Designing an antibody Fv against the chaperone NapD

The site on NapD, a chaperone from Marinobacter, poses a mixed chemical problem. Its strands and a neighbouring helix present nonpolar side chains among charged groups and exposed backbone. An antibody must cover the greasy parts while finding partners for the polar groups from which it strips water.

Target sequence: MPEQCHIASLLVHVRPDASQGLMDYLAAHRDIEVHAASPEGKLVLVVERSRPDGITDALEQLAGQPGVVNCVLIYHESMTAMEGDQVLTGSAGAPAA

Starting Fv: VH: EVQLVESGGGLVQPGGSLRLSCAASGFDSSYSVYHWVRQAPGKGLEWVASIYTYNGYTYYADSVKGRFTISADTSKNTAYLQMNSLRAEDTAVYYCARRILSFDPELNQMYWGQGTLVTVSS VL: DIQMTQSPSSLSASVGDRVTITCRASQSIFFYFAWYQQKPGKAPKLLIYSASTLASGVPSRFSGSRSGTDFTLTISSLQPEDFATYYCQQDRRGRLTFGQGTKVEIK

Computed backbone of the complex, before any changes:
């Protein structure tokens, strides 16, 4: 099953008073991993999809959540499932918080 | 400083039960991942179970699925491993490990306890 | 399940030698990769996280690199205190997998 693998790190900023609502949304979406969170409402999320528009869809869905002020892509890596690691944008290292 | 202290190990007969605890200190957070990792005498490291505290999701190695249960109490910064139906092959030093989901990279790295010994023998 | 294939299983080297240990993941793990050092009777000690980031307090002779699903730990000049077993580890998607370990012996 030779599929594309698209993995992205997203930076999301939510108003603190809406933070719990976003966390409840994320808890229902097992495909979105919380990599980092702060008391000020900043999060780094990691998303994996089989298609490139899956990353765009995730950005749009997160941006539409109540209280989300900003939602941006930090890293995007795409590859075939057989090779696993092509660096197309950003750093090949750890995402910065 | 982030510290982890495991407890609850001991000698138990096959078919018995034990509950391990992993008390974390040095930084309180409801956004943590706890892992249990074991090492049988003379063997390598074997992952056992994990829990993400913010959503309660758990993951288990096939060798322990159905017998072991990982849980956490974020108000106490403590993770637990309930081990039932113990077998001789479960004999190992059990380590707790923790990563805090923080923007501070010093916290968002893996910290380990010193381990607690579990011996399953007749 | 993600398999981590580590090599070699053991090696012998002299103080001052350059030592290289490799690990291959069976599928993409992004940067969810770490190297550990373990001495007898002690807990594993984190050396490298996120594939190439040196953990606090770890000497600069240690370095990590990534090429696709291949990961490398390098010790540029082996010291007597580097006698230990080394493990690679992935933690993508809430599951951990360790390589089988590499025992480094000082001649």
């Amino acid at each position: 099953m030779p599929e594309q693998c698209h993995i992205a790190s997203l930076l999301v900023h939510v108003r603190p008073d809406a933070s719990q609502g976003l966390m409840d949304y994320l808890a229902a979406h097992r495909d979105i991993e919380v990599h980092a969170a702060s008391p000020e409402g900043k999060l780094v999320l990691v998303v994996e999809r089989s298609r490139p528009d899956g990353i765009t869809d995730a950005l749009e869905q997160l941006a539409g959540q109540p209280g989300v002020v900003n939602c941006v892509l930090i890293y995007h890596e795409s590859m075939t499932a057989m090779e696993g690691d092509q660096v197309l944008t950003g750093s090949a290292g750890a995402p910065a918080a | 400083e982030v510290q982890l202290v495991e407890s609850g190990g001991g000698l138990v007969q096959p078919g018995g039960s034990l509950r391990l605890s992993c008390a974390a200190s040095g930084f309180d957070s409801s956004y943590s991942v706890y892992h249990w990792v074991r090492q049988a005498p003379g063997k390598g490291l074997e992952w056992v179970a994990s829990i993400y505290t913010y959503n309660g999701y758990t993951y288990y190695a096939d060798s322990v699925k159905g017998r072991f249960t990982i849980s956490a109490d974020t108000s106490k910064n403590t993770a637990y491993l309930q081990m039932n139906s113990l077998r001789a092959e479960d004999t190992a030093v059990y380590y707790c490990a923790r990563r805090i989901l923080s923007f501070d990279p010093e916290l968002n790295q893996m910290y380990w306890g010193q381990g607690t010994l579990v011996t399953v023998s007749s | 399940d993600i398999q981590m294939t580590q090599s070699p299983s053991s090696l012998s080297a002299s103080v001052g030698d350059r030592v290289t240990i490799t690990c291959r993941a069976s599928q993409s793990i992004f940067f969810y990769f770490a190297w550990y050092q373990q001495k007898p009777g002690k807990a594993p000690k984190l050396l490298i996280y996120s594939a190439s980031t040196l953990a606090s307090g770890v000497p600069s002779r240690f370095s990590g690199s990534r090429s696709g699903t291949d990961f490398t730990l390098t010790i540029s000049s082996l010291q007597p205190e580097d006698f230990a077993t080394y493990y690679c580890q992935q933690d993508r998607r809430g599951r951990l997998t360790f390589g089988q370990g590499t025992k480094v012996e000082i001649k």

Every structure and outcome here comes from computation, with nothing measured at the bench. Numbering is sequential along each chain, rather than by an antibody scheme. Antibody residues are marked heavy-chain or light-chain, and unmarked residues belong to NapD. Each variant is made from, and compared with, the best design so far, called the reference.

The first variant is heavy-chain Asn55Ser/Phe103Leu. The asparagine, in CDR-H2, rests on Ala27 of the helix, while the CDR-H3 phenylalanine reaches Leu11, Ala36 to Ser38 and Lys42 to Val44. The pair is predicted to be beneficial and becomes the reference. Serine still touches Ala27, leucine keeps only Ala36, Ser38 and Lys42, and heavy-chain Tyr59 gains a hydrogen bond to Arg30. Better seating of CDR-H2 may outweigh the lost packing, though neither mutation can be credited alone.

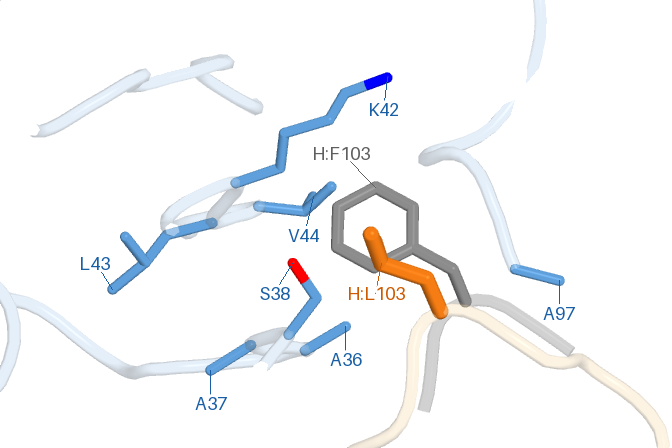
Heavy-chain Phe103Leu near Ala36, Ser38 and Lys42, with the old side chain gray, the new one orange and target residues blue. Throughout, dashed lines are the polar contacts of just the one model drawn; only those that persist from model to model count as bonds in the text.

Heavy-chain Asn108Gln comes with light-chain Phe30Glu/Tyr32Arg in CDR-L1. The asparagine bonds to the His35 backbone, the phenylalanine covers Ile7, Ser9, Val46, Tyr75 and Glu77, and the tyrosine contacts His35 and Val46. The set is predicted to be neutral, so the reference stays. In a shifted pose, glutamine loses the backbone bond, glutamate bonds to Ser9 and arginine pairs with Glu33. Polar gains may balance the losses.

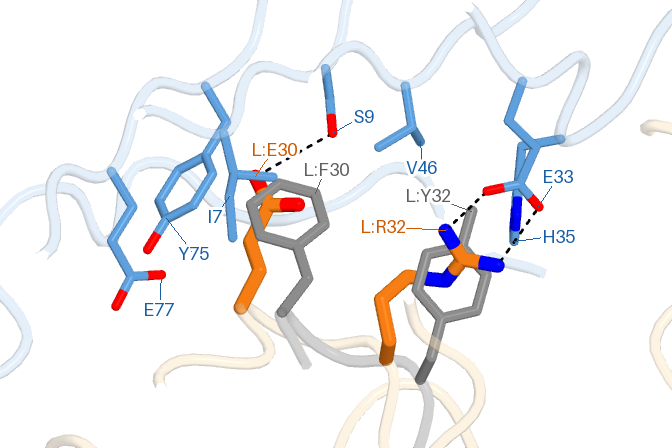
Light-chain Phe30Glu/Tyr32Arg with Ser9, Glu33, His35 and Tyr75.

Heavy-chain Tyr52Gln and light-chain Tyr32Phe replace tyrosines that hydrogen-bond to Glu33 and His35, respectively. Predicted binding is about the same, and neither is kept. The pose shifts, leaving glutamine without a steady partner and phenylalanine against Ile7. Neither hydroxyl appears essential here.

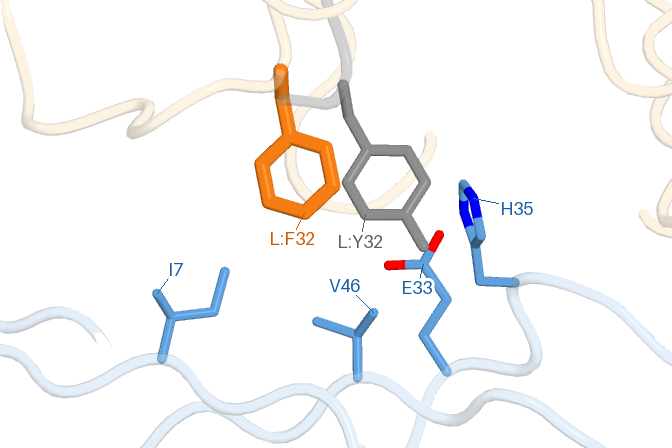
Light-chain Tyr32Phe among Ile7, Glu33, His35 and Val46.

Heavy-chain Tyr54Thr/Tyr59Ala changes two CDR-H2 rings, the first lying on Met23, Ala27 and Val34, the second bonded to Arg30. The modelled interaction holds level, and the reference is unchanged. Threonine keeps only Met23, and alanine has no lasting contact. As the pose moves, light-chain Phe30 picks up Cys5 and Ser78, which may compensate.

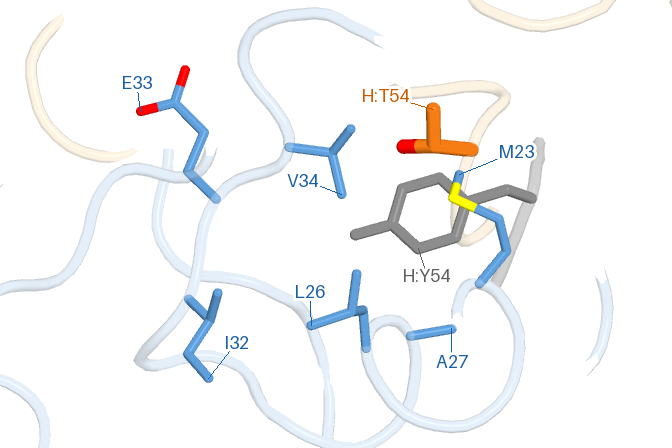
Heavy-chain Tyr54Thr beside Met23, Ala27 and Val34.

Next, heavy-chain Tyr57Asn/Leu103Phe joins light-chain Phe30Ile. The tyrosine touches Ala27 and Arg30, the leucine Ala36, Ser38 and Lys42, and the phenylalanine the strand surface around Ile7. This variant is predicted to bind about equally well and is not adopted. Asparagine bonds to Arg30 and the Ala27 backbone, and the restored heavy-chain ring regains its broad packing, but isoleucine holds only Ile7 and Glu77. The changes may offset one another.

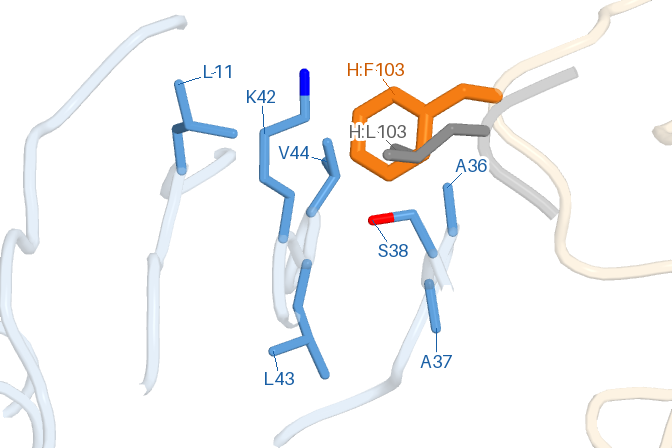
Heavy-chain Leu103Phe with Leu11, Ala36 to Ser38 and Lys42 to Val44.

Heavy-chain Tyr52Ser is paired with light-chain Arg92Ile. The tyrosine bonds to Glu33, and the CDR-L3 arginine forms salt bridges with Glu33 and Glu48. The result is a far poorer predicted binder and is discarded. Serine finds no steady partner, while isoleucine lies against Val46. Since an earlier variant tolerated losing this tyrosine, the likelier cause is removing positive charge beside the glutamates without replacing it.

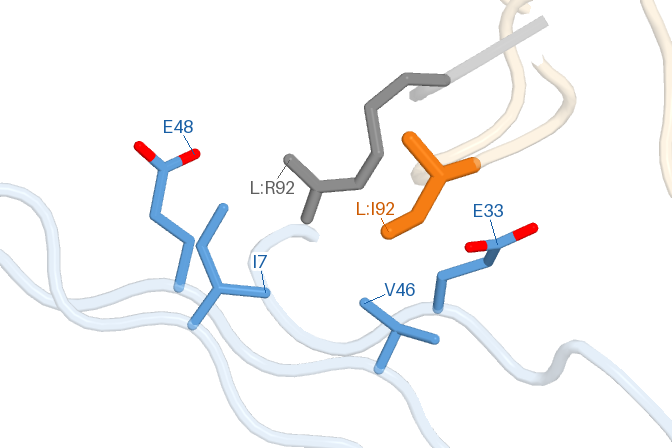
Light-chain Arg92Ile near Glu33, Val46 and Glu48.

Light-chain Tyr32Arg/Arg92Gly changes that same bridging arginine, along with the tyrosine on His35 and Val46. The modelled interaction gets stronger, making this the reference. Glycine makes no stable contact, but light-chain Arg32 takes over the bridges to Glu33 and Glu48. The pose shifts, and heavy-chain Arg99 engages Glu33 and His35. The acidic patch seems able to accept its positive partner from a different loop.

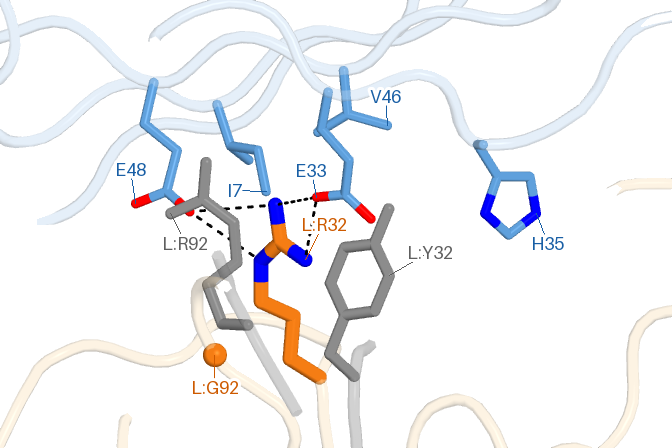
Light-chain Tyr32Arg/Arg92Gly with Glu33, His35, Val46 and Glu48.

Heavy-chain Tyr54Val accompanies light-chain Gln27His. The tyrosine lies across Met23, Ala27 and Val34 and bonds to the Val34 backbone, while the glutamine bonds to the Gly84 backbone. The pair is predicted to be deleterious and is dropped. Valine reaches only Met23, and histidine touches Gly84 without bonding. The lost backbone bonds may explain why this differs from the neutral threonine variant, whose reference lacked the Val34 bond.

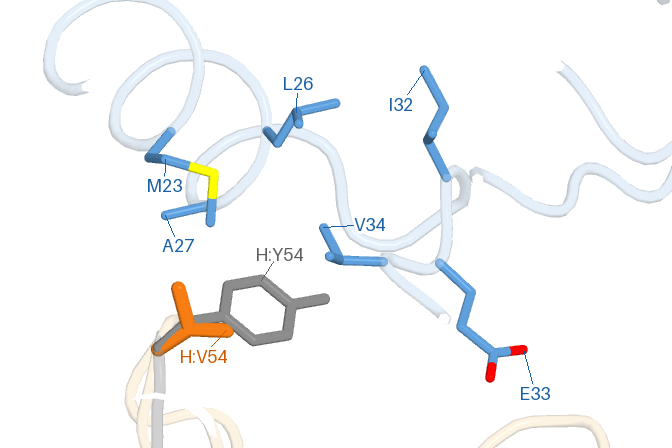
Heavy-chain Tyr54Val beside Met23, Ala27 and Val34.

Heavy-chain Tyr57Asn and light-chain Phe30Ile now return on the current reference. The tyrosine contacts Ala27 and Arg30, and the phenylalanine now spans Cys5 to Ile7 and Glu77 to Met79. This variant is predicted to bind worse and is set aside. Asparagine bonds to Arg30 but lets go of Ala27, and isoleucine settles on Ile7, Ala8 and Tyr75 in a shifted pose. The light-chain ring may matter more in its new seat than in its old one.

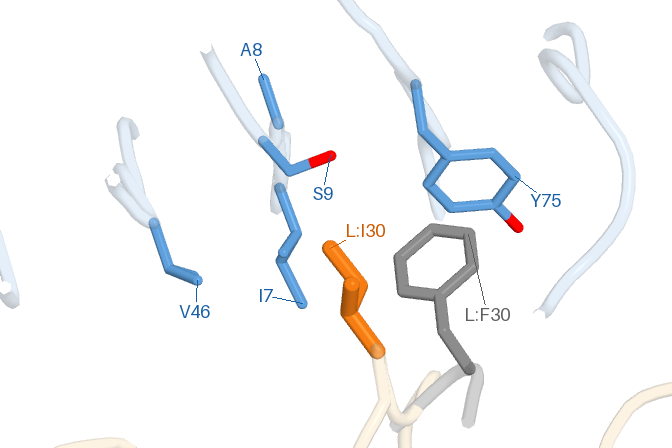
Light-chain Phe30Ile near Ile7, Ala8 and Tyr75, with the old binder laid onto the new pose.

Heavy-chain Arg99Leu and light-chain Arg93Met replace an arginine that engages Glu33 and His35 and another that bridges to Glu48 and touches Leu88. Predicted binding falls sharply, so the reference stands. No reliable pose emerges from which to read contacts. Lost charge pairing is a plausible cause, although the two arginines' shares cannot be separated.

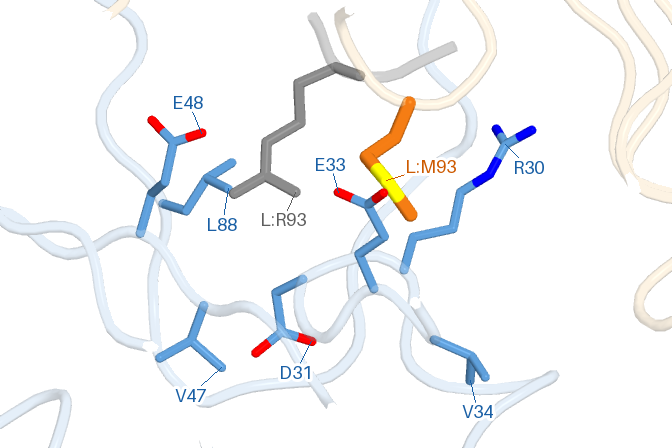
Light-chain Arg93Met near Glu48 and Leu88, with the variant laid onto the earlier design's pose.

Heavy-chain Leu101His is tried with light-chain Arg95Leu. The CDR-H3 leucine sits on Val34 and His35 and pairs its backbone with that of Ala37, whereas the arginine has no steady target contact. The combination is predicted to be strongly deleterious and is rejected. The complex cannot be placed with confidence. A polar ring may fit poorly against this strand, but an indirect role for the arginine is also possible.

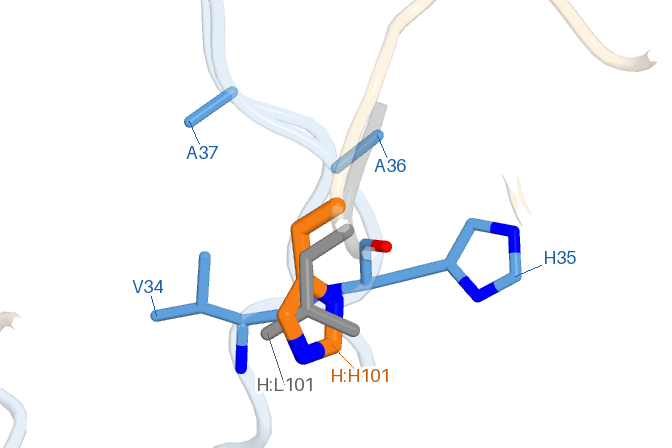
Heavy-chain Leu101His alongside Val34 to Ala37.

Heavy-chain Ser102Pro with light-chain Arg95Thr alters a serine that only grazes Ala36 and Ala37, plus the same unpartnered arginine. The modelled interaction gets much weaker, and neither mutation is retained. Again there is no trustworthy pose. Proline restricts the backbone and might disturb the neighbouring pairing with Ala37, though the arginine change confounds that reading.

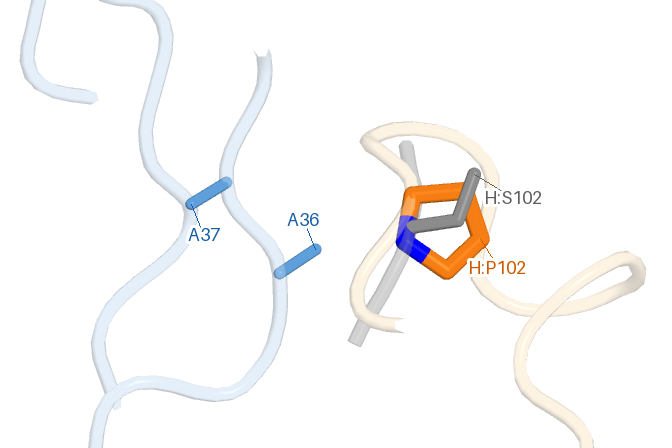
Heavy-chain Ser102Pro next to Ala36 and Ala37.

Heavy-chain Tyr31Ile, at a CDR-H1 residue resting on Met23, is combined with light-chain Arg95Trp. The variant is a poorer predicted binder and is not kept. Neither new side chain holds the target, and heavy-chain Arg99 loses its bond to His35. Uncovering Met23 may contribute, but the contacts do not explain any effect of losing light-chain Arg95.

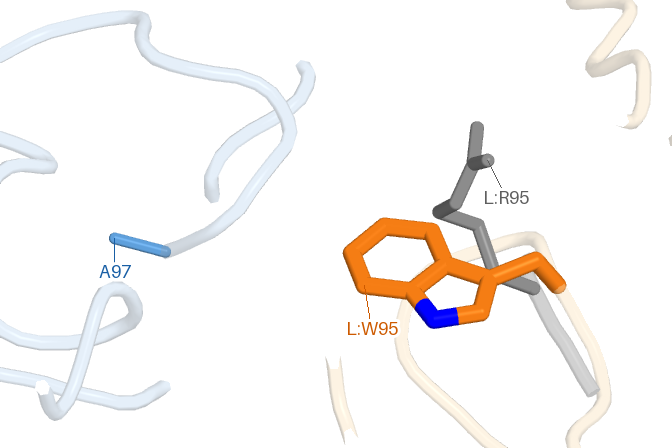
Light-chain Arg95Trp with Ala97 of the target.

Another variant joins heavy-chain Tyr52Lys to light-chain Arg93Tyr/Arg95Leu. The original tyrosine only brushes Glu33, and of the arginines just the first has target partners, Glu48 and Leu88. It is predicted to bind far worse, leaving the reference in place. The pose shifts, the new tyrosine lies on Arg30 and Asp31, and lysine scarcely reaches Ala27. Losing the Glu48 salt bridge is a likely contributor, consistent with the earlier methionine variant.

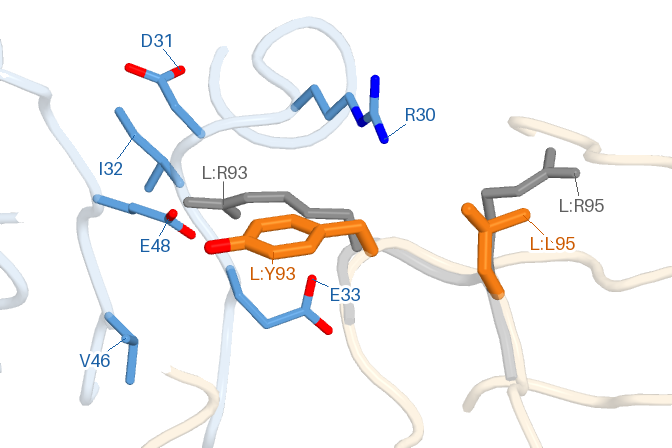
Light-chain Arg93Tyr/Arg95Leu near Arg30, Asp31 and Glu48, with the old binder laid onto the new pose.

Heavy-chain Asn108Arg and light-chain Phe30Leu change the asparagine bonded to the His35 backbone and the ring spanning Cys5 to Ile7 and Glu77 to Met79. The modelled interaction weakens, and the pair is dropped. Arginine finds no steady partner, while leucine moves onto Ile7, Ala8, Tyr75 and Glu77. As with isoleucine, the pose shifts and light-chain contacts with Gly84 and Asp85 are lost, suggesting that the ring holds CDR-L1 in position.

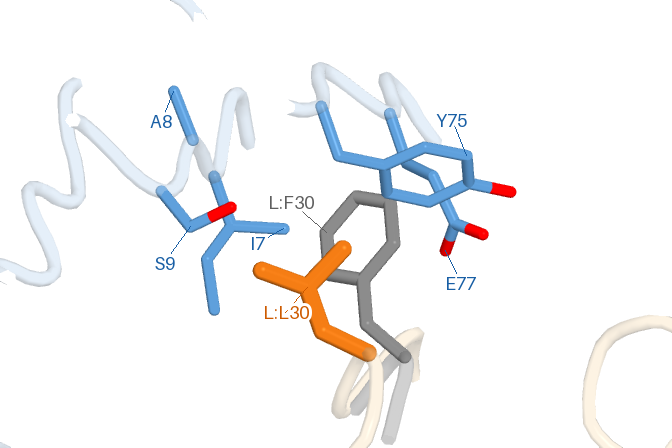
Light-chain Phe30Leu near Ile7, Ala8, Tyr75 and Glu77, with the old binder laid onto the new pose.

Heavy-chain Tyr59Asp/Arg99Ser/Leu101Asp replaces the tyrosine on Arg30, the arginine on Glu33 and His35, and the leucine on Val34 and His35. This is a much poorer predicted binder and goes no further. It adopts a different pose, where the only steady contact from the new residues links heavy-chain Asp101 to His29. Adding acids and removing a positive charge probably suits the Glu33 region badly.

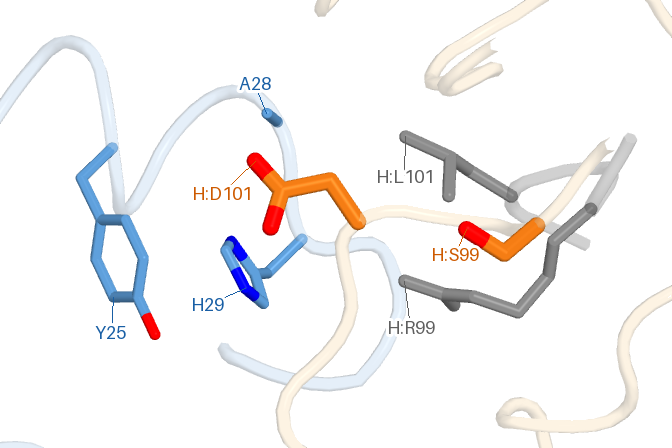
Heavy-chain Arg99Ser/Leu101Asp with Tyr25, Ala28 and His29, the old binder laid onto the new pose.

Heavy-chain Tyr52Asn/Tyr57Asn/Asn108Gln changes residues that respectively skim Glu33, contact Ala27 and Arg30, and bond to the His35 backbone. The set is predicted to be beneficial and becomes the reference. The new asparagines bond to the backbones of Val34 and Leu26, respectively, while glutamine hardly meets His35. Heavy-chain Tyr54 trades Ala27 and its Val34 hydrogen bond for packing on Leu26, Ala37 and Leu43. Smaller neighbours may let that ring settle deeper. Two of these mutations appeared earlier in variants that brought no gain, so the credit belongs to the combination.

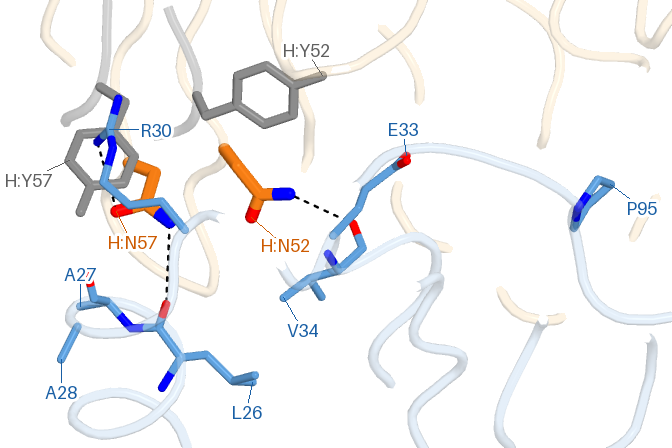
Heavy-chain Tyr52Asn/Tyr57Asn with Leu26, Ala27, Arg30, Glu33 and Val34.

That variant is the best overall, with a confidently modelled interface and far better predicted binding than the start. It carries heavy-chain Tyr52Asn/Asn55Ser/Tyr57Asn/Phe103Leu/Asn108Gln and light-chain Tyr32Arg/Arg92Gly.

Final Fv: VH: EVQLVESGGGLVQPGGSLRLSCAASGFDSSYSVYHWVRQAPGKGLEWVASINTYSGNTYYADSVKGRFTISADTSKNTAYLQMNSLRAEDTAVYYCARRILSLDPELQQMYWGQGTLVTVSS VL: DIQMTQSPSSLSASVGDRVTITCRASQSIFFRFAWYQQKPGKAPKLLIYSASTLASGVPSRFSGSRSGTDFTLTISSLQPEDFATYYCQQDGRGRLTFGQGTKVEIK

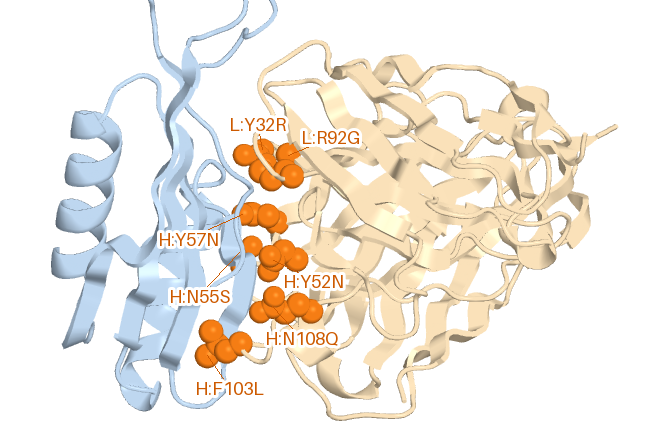
The whole final complex, with the target pale blue, the binder pale orange and side chains that differ from the start as orange spheres.

Because mutations always came in groups, the preferences of single positions remain inferences. On the heavy chain, the predictions favor an aromatic ring at position 54 against Met23, Leu26 and Val34, flanked by small polar residues at 52 and 57 that bond to target backbone. They also favor keeping heavy-chain Tyr31 on Met23, heavy-chain Arg99 on His35 and the nonpolar heavy-chain Leu101, whose backbone pairs with Ala37. Leucine suffices at heavy-chain 103.

On the light chain, the predictions favor phenylalanine at position 30, against Ile7 and Met79, and arginine at 93, paired with Glu48. Arginine also suits light-chain 32 alongside light-chain Gly92, although in the final model it leaves the glutamates for Ile7 and the target's Ser91 to Gly93 loop. The predictions argue against removing positive charge near Glu33 and Glu48 without replacement, putting polar residues or proline at heavy-chain 101 and 102 respectively, and swapping light-chain Phe30 for an aliphatic residue in its final seat. Light-chain Arg95 is also best left alone: it has no steady target contact, yet every variant that changes it is predicted to bind worse.